The target was a bacterial DUF7660 domain-containing protein.

Target sequence: MEHKQHKLKTEMATKLRDALEQVSDERSFVEFLAHLATDWFTEAEIEATMPSSPYSSGVLGWENGSIGAFLEASCAWANASTKGLKYYTPSENPWRRAADILMAGKIYE

Starting minibinder sequence: MDPFEEIIAYNKRIRELLQELSQLLDEAAESKSNKVDFRELKEQIEEVAKELIKVFGQDDPFHRTSPKLKEQFQELVDIYMKLVQ

This is the structural model for those sequences.
């Protein structure tokens, strides 16, 4: 069964991941940042009219709902991943490494 | 496997279990209010709670224990303990 929100979630997730994969310089990093911001505001708008269960994440998967929580999560993941993780090798490109850190800020609690 | 999918899967598992626990507690509370036996619901609640304890107890460098999700779990446990008094 197909639902408009499921299609939107998939499209937003694809756009965000594609933007992350393209990060190689300041321009592409800023493009990623714009996609991340759009992802946040899109979820906020949907949740304002169709709130998720208190035990669900937001509809687009945001786990960190304040600027402070997002920044703290980004920092924590950055520290945990400096020497790599089981499925992650830090990029030598600082723009891509920074984008990875911000992506983690969305989902790392 | 990619690191973001691993984080997402971990959080999704915990949230699914919390949602299930909340739904079982609602059913048990309704049964108690109607003075209907809810022994099977108690067993299901305890099984889901045990699974959550197991998931929170995993020592995995990818997964950090969320204080927010642990607090939500504790709130549900408190509801259960009051229900079965």

All structures and changes in binding described here were computed, not measured.

Round 1 mutated binder serine 66 to glycine and proline 67 to lysine, and the variant scored above the starting design, becoming the current lead. Ser66, in the loop before helix 3, had hydrogen-bonded to target Glu109. Gly66 bonded to it through the main chain, as did binder Lys68, while Lys67 only grazed it. Glycine's flexibility and the removal of proline may have helped the start of the helix offer its backbone NH groups to this acidic residue.

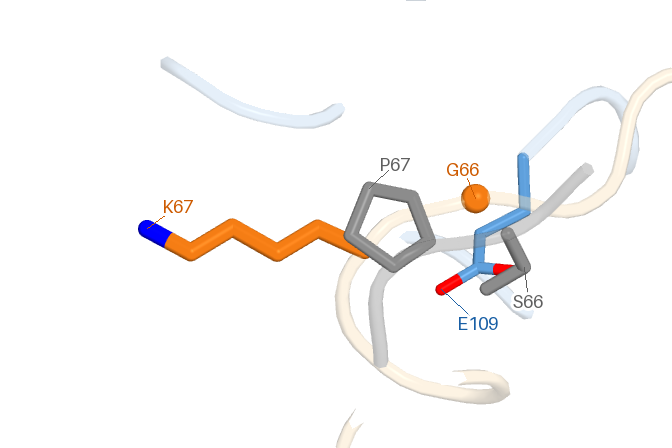
Serine 66 to glycine and proline 67 to lysine beside target Glu109, with old side chains gray, new ones orange and target residues blue. Here and below, any dashes link polar atoms that lie close in one sampled model; the text goes by what most predictions agree on, which may be fewer bonds.

In round 2, glutamate 6 to arginine, arginine 64 to tyrosine and lysine 68 to glutamine together ranked lower than the current lead. Binder Arg64, a loop residue, had formed a salt bridge with target Glu72. Tyr64 stayed against target Tyr108 and Glu109 but could not pair charges, a plausible cost. Binder Arg6 still lay against target Tyr87, and Gln68 kept the main-chain bond to Glu109 but lost a bond to the backbone of target Glu63.

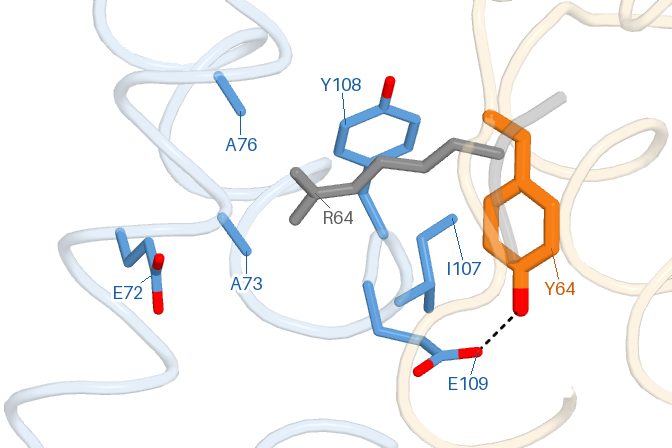
Arginine 64 to tyrosine, with target Glu72, Tyr108 and Glu109.

Round 3 combined proline 3 to alanine, glutamate 6 to arginine and phenylalanine 62 to alanine. It was predicted to improve binding, and all three mutations were carried forward. In helix 1, binder Arg6 added a hydrogen bond to target Tyr87, while the alanines loosened the contacts of Pro3 with target Tyr87 and Tyr88 and of Phe62 with target Leu85. The new bond may have helped, but no mutation was tested alone.

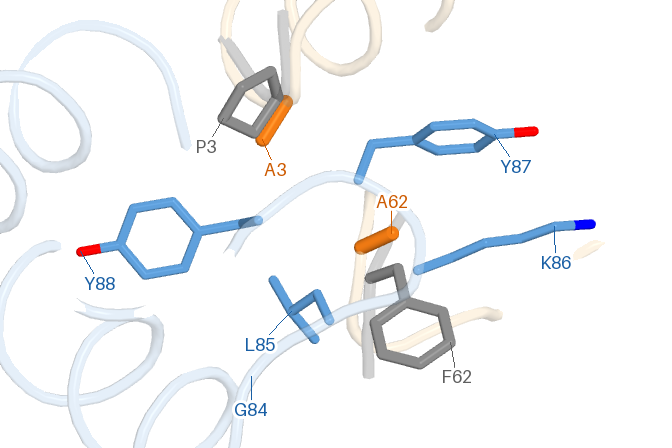
Phenylalanine 62 to alanine and proline 3 to alanine near target Leu85, Tyr87 and Tyr88.

Leucine 69 to lysine and isoleucine 79 to arginine, both in helix 3, scored above the current lead in round 4 and were retained. Binder Leu69 had rested against target Glu109, whereas Lys69 formed salt bridges with target Glu63 and Glu109 and bonded to the Glu109 backbone. A positive charge probably suited this acidic patch better than a hydrocarbon, although binder Arg15 lost some contacts with target residues 55 to 57. Position 79 had no lasting target contact in either form.

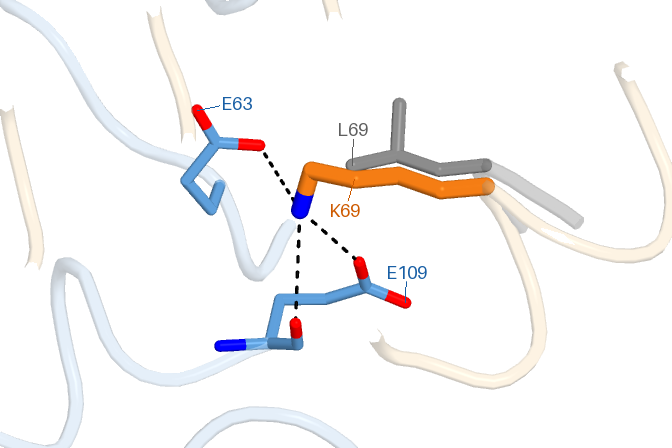
Leucine 69 to lysine, with target Glu63 and Glu109.

Round 5, methionine 1 to tryptophan with isoleucine 8 to valine, was predicted to weaken binding. Binder Met1 had only brushed target Tyr87, while Trp1 spread over target Leu16, Arg17, Leu20 and Met103. However, the salt bridge between binder Asp2 and target Arg17 disappeared, which may have outweighed the added surface. Binder Val8 still met target Ile107, with a smaller side chain.

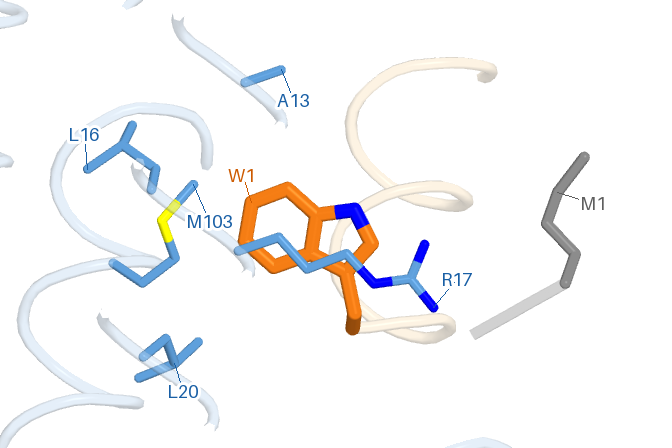
Methionine 1 to tryptophan near target Leu16, Arg17, Leu20 and Met103, with the old binder laid onto the new pose.

With phenylalanine 4 to aspartate and glutamine 19 to arginine, the round 6 variant ranked lower. Binder Phe4, early in helix 1, had filled a largely hydrophobic pocket of target Leu20, Trp77, Asp100, Met103, Ala104 and Ile107. Asp4 reached only Ile107. Replacing the ring with a small charged group probably cost more than binder Arg19 gained by contacting target Tyr55 and hydrogen-bonding to Ser56.

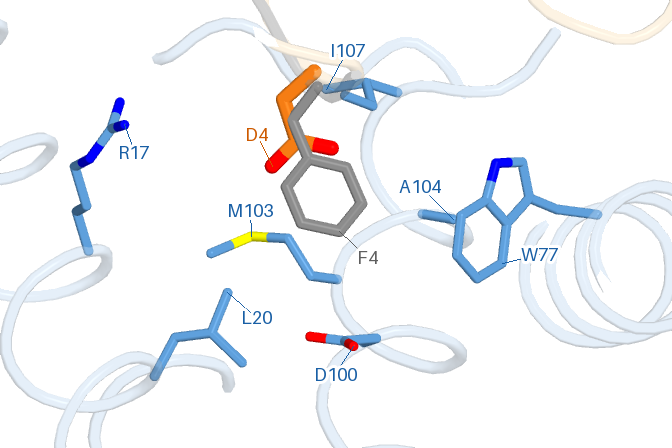
Phenylalanine 4 to aspartate, with target Leu20, Trp77, Asp100, Met103, Ala104 and Ile107.

Round 7 introduced alanine 3 to valine and leucine 18 to proline and scored far below the current lead. Binder Val3 added target Trp77 to its contact with Tyr88. However, binder Pro18 lost the contact Leu18 had made with target Tyr55, as did binder Ser22, and the backbone bond from Gly66 to target Glu109 broke. Proline lacks a backbone NH and may have distorted the middle of helix 1.

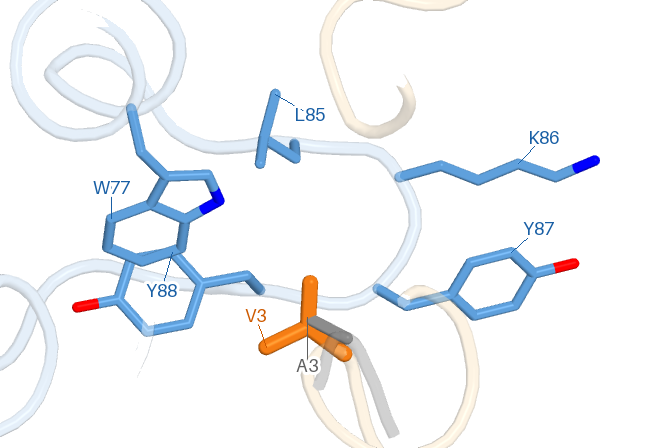
Alanine 3 to valine near target Trp77 and Tyr88.

In round 8, aspartate 2 to phenylalanine, arginine 15 to lysine and lysine 69 to glutamine were predicted to impair binding severely. Binder Phe2 gave up the salt bridge to target Arg17, and Gln69 kept a hydrogen bond to target Glu109 but no longer paired charges with it or Glu63. Binder Lys15, in helix 1, bridged both glutamates, yet Gly66 and Lys68 lost main-chain bonds to Glu109. These scattered polar losses could have added up.

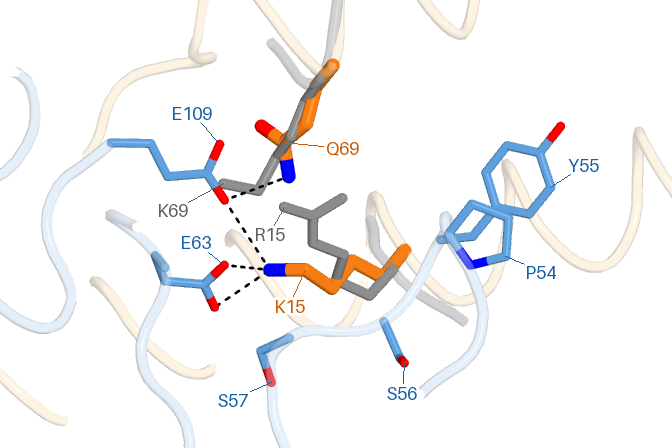
Arginine 15 to lysine and lysine 69 to glutamine, with target Tyr55, Ser56, Ser57, Glu63 and Glu109.

Aspartate 2 to valine and arginine 15 to leucine ranked lower in round 9. Binder Val2 lay against target Tyr87 and Leu15 against target Tyr55, Ser56 and Ser57, but the salt bridges to target Arg17 and Glu63 were gone. Nonpolar contact apparently did not make up for the charge pairs.

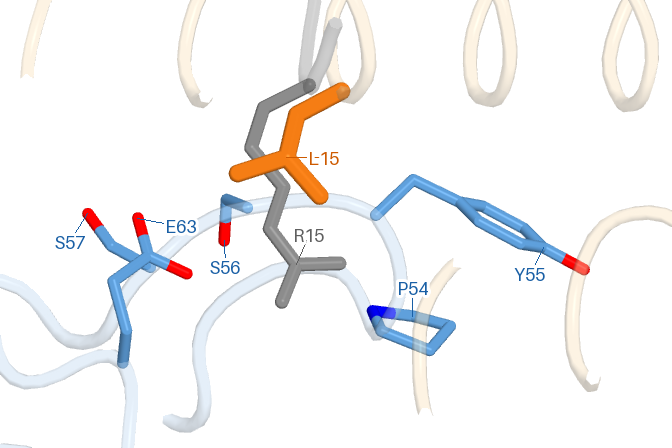
Arginine 15 to leucine near target Tyr55, Ser56, Ser57 and Glu63.

Round 10 tested aspartate 2 to glutamate with arginine 64 to isoleucine, a pair predicted to weaken binding. Despite keeping its charge, binder Glu2 left target Arg17 for Tyr87. Binder Ile64 held no stable contact, whereas Arg64 had paired with target Glu72, bonded to the Tyr108 backbone and lain along Tyr108 and Glu109. As in round 2, the site seemed to prefer arginine's long, charged side chain.

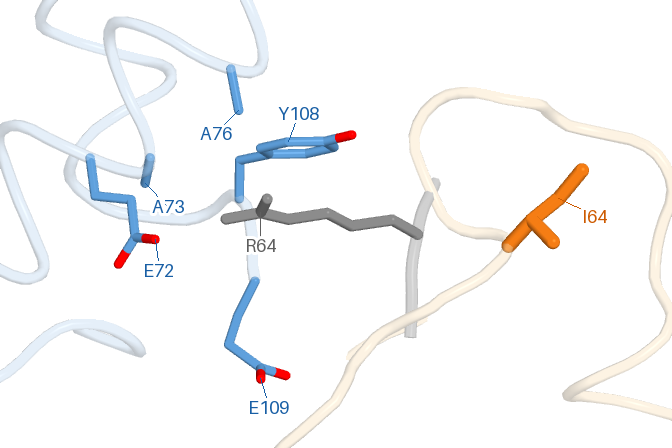
Arginine 64 to isoleucine, with target Glu72, Tyr108 and Glu109.

The round 11 variant carried arginine 6 to lysine, asparagine 11 to proline and glycine 66 to asparagine, and it ranked far lower. It could not be placed reliably on the target, so its contacts were unknown. Previously, binder Arg6 had touched target Tyr87, Asn11 had bonded to the backbone of target Ile107, and Gly66 to that of Glu109. Another proline within helix 1 was a likely cause, though the loss of glycine could also have contributed.

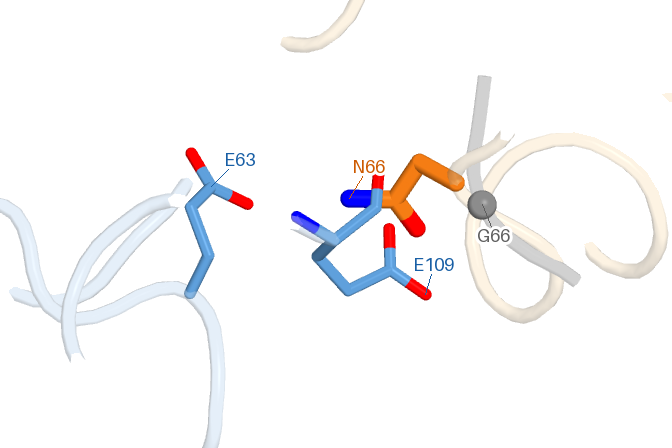
Glycine 66 to asparagine near target Glu63 and Glu109, with the variant laid onto the earlier design's pose.

Round 12 brought glutamine 19 to valine, lysine 68 to glutamine and glutamine 72 to aspartate, which scored above the current lead and were carried forward. Binder Gln19 had only skimmed the target, whereas Val19 settled against target Tyr55 and Ser56. Binder Asp72 stayed beside Tyr55 but lost a bond to the target Pro54 backbone, and Gln68 kept the main-chain bond to target Glu109. Binder Glu75 and Arg15 gained hydrogen bonds to the Tyr55 side chain and backbone, respectively, while Leu18 moved out of contact. A better fit around this tyrosine may explain the gain.

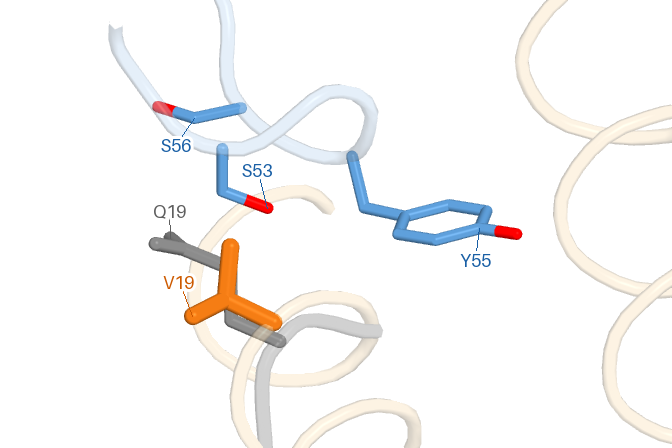
Glutamine 19 to valine, with target Ser53, Tyr55 and Ser56.

In round 13, glutamate 75 to lysine and leucine 76 to serine were predicted to weaken binding greatly. No dependable model of the complex emerged. Both helix 3 residues had lain against target Tyr55, with Glu75 also hydrogen-bonding to it, so reversing that charge and removing the leucine may have dismantled the tyrosine's binding site.

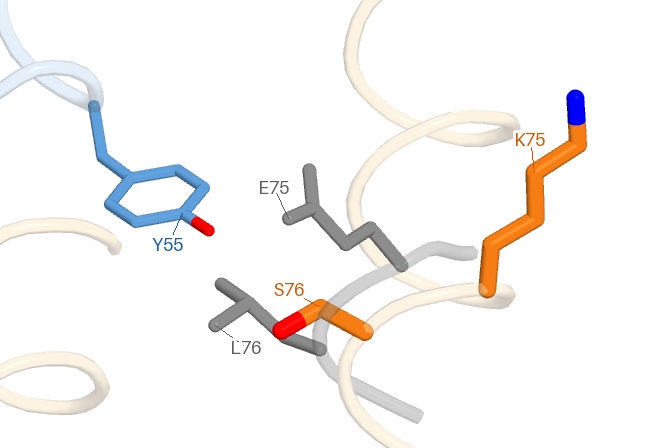
Glutamate 75 to lysine and leucine 76 to serine beside target Tyr55, with the variant laid onto the earlier design's pose.

Round 14 made the mutations arginine 15 to lysine, serine 22 to alanine and glutamate 75 to aspartate, and scored below the current lead. Binder Lys15 preserved the salt bridge with target Glu63 but not the bond to the Tyr55 backbone. Binder Ala22 still touched target Tyr55, while the shorter Asp75 no longer reached it. Keeping the charges was apparently insufficient without those hydrogen bonds.

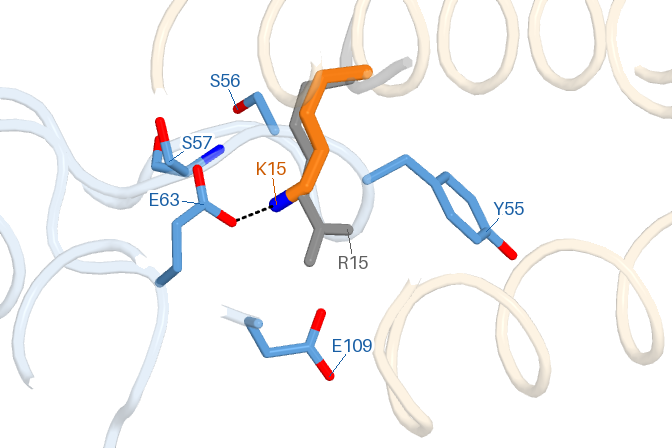
Arginine 15 to lysine, with target Tyr55, Ser56 and Glu63.

Methionine 1 to serine, arginine 15 to lysine and aspartate 72 to leucine ranked far lower in round 15. Binder Lys15 again kept target Glu63 and lost the Tyr55 backbone, this time bonding to target Ser57. Binder Leu72 remained against Tyr55, and Ser1 was off the target. Elsewhere, binder Asp2 lost target Arg17, and Val19 lost Tyr55 and Ser56. These indirect losses may explain why the drop exceeded that of round 14.

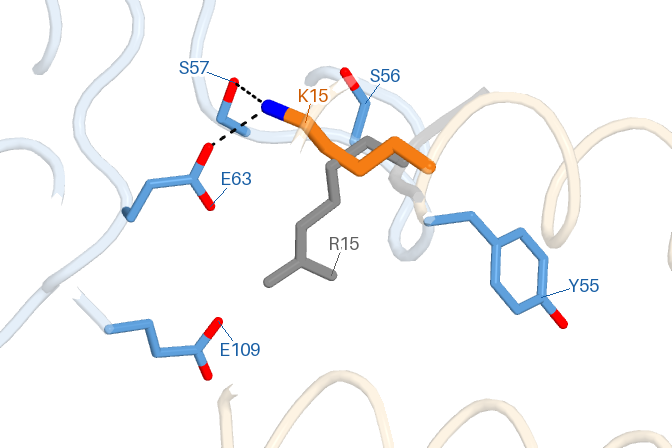
Arginine 15 to lysine near target Tyr55, Ser56, Ser57 and Glu63.

Round 16 changed phenylalanine 38 to tyrosine, histidine 63 to glutamate and valine 84 to isoleucine. It scored about level with the current lead and was not adopted. Binder positions 38 and 84 stayed clear of the target, and the loop residue at binder position 63 lost only a faint contact with target Tyr108, consistent with the small effect.

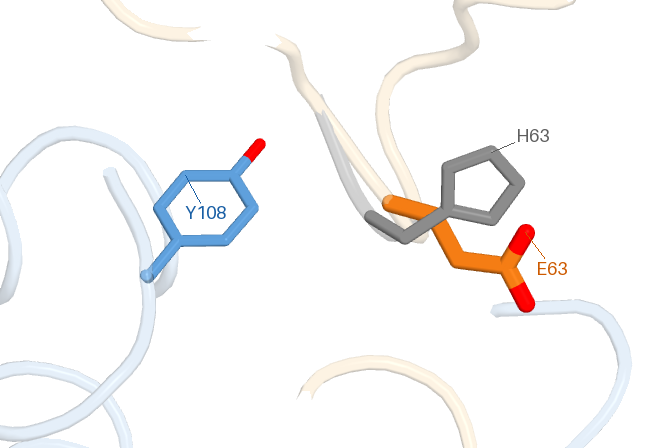
Histidine 63 to glutamate near target Tyr108.

In round 17, arginine 15 to glutamate with arginine 64 to lysine was predicted to impair binding sharply. Binder Glu15 placed a negative charge beside target Glu63, probably turning attraction into repulsion. Binder Lys64 remained against target Tyr108 but lost the bond to its backbone and the salt bridge to target Glu72. The contacts of binder Val19 and the Gly66 backbone bond to target Glu109 also disappeared.

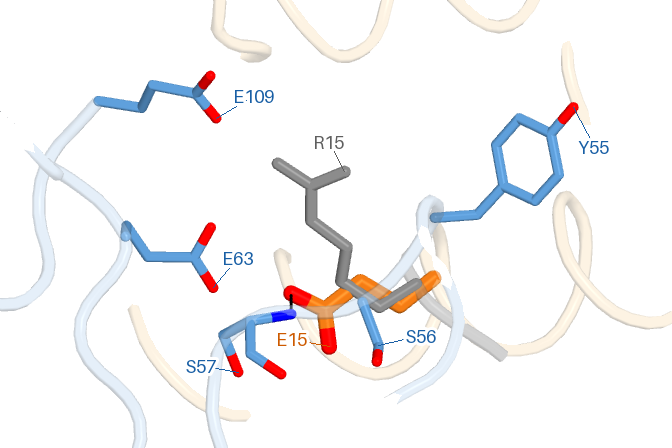
Arginine 15 to glutamate, with target Tyr55, Ser56, Glu63 and Glu109.

The best design was that of round 12, which accumulated the mutations of rounds 1, 3, 4 and 12. It ranked far higher than the starting design, and its interface was predicted with confidence.

Final sequence: MDAFERIIAYNKRIRELLVELSQLLDEAAESKSNKVDFRELKEQIEEVAKELIKVFGQDDPAHRTGKQKKEDFQELVDRYMKLVQ

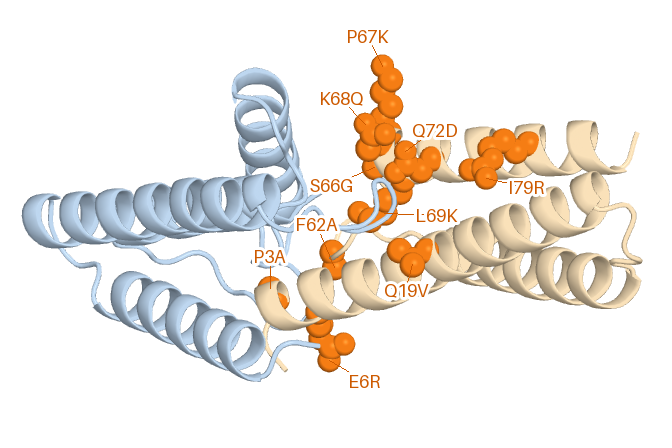
The whole final complex, with the target pale blue, the binder pale orange and side chains that differ from the start shown as orange spheres.

Since mutations were always combined, the preferences at single positions remained inferences. The predictions favored a hydrophobic anchor at the start of helix 1, with binder Phe4 in the pocket around target Trp77 and Met103, and Ile7 and Ile8 against target Ile107. On either side, binder Asp2 paired with target Arg17, and Asn11 bonded to the Ile107 backbone. Target Tyr55 was best enclosed by binder Val19, Ser22, Asp72, Leu76 and a glutamate at position 75 long enough to hydrogen-bond to it.

At the target's acidic residues, the predictions favored arginine at binder position 15 for Glu63, arginine at 64 for Glu72, and lysine at 69 for Glu109, supported by main-chain bonds from binder Gly66 through Gln68. They weighed against proline in the middle of helix 1, a small charged residue in place of Phe4, trading salt bridges for nonpolar contact, and replacing either of these arginines, even with lysine.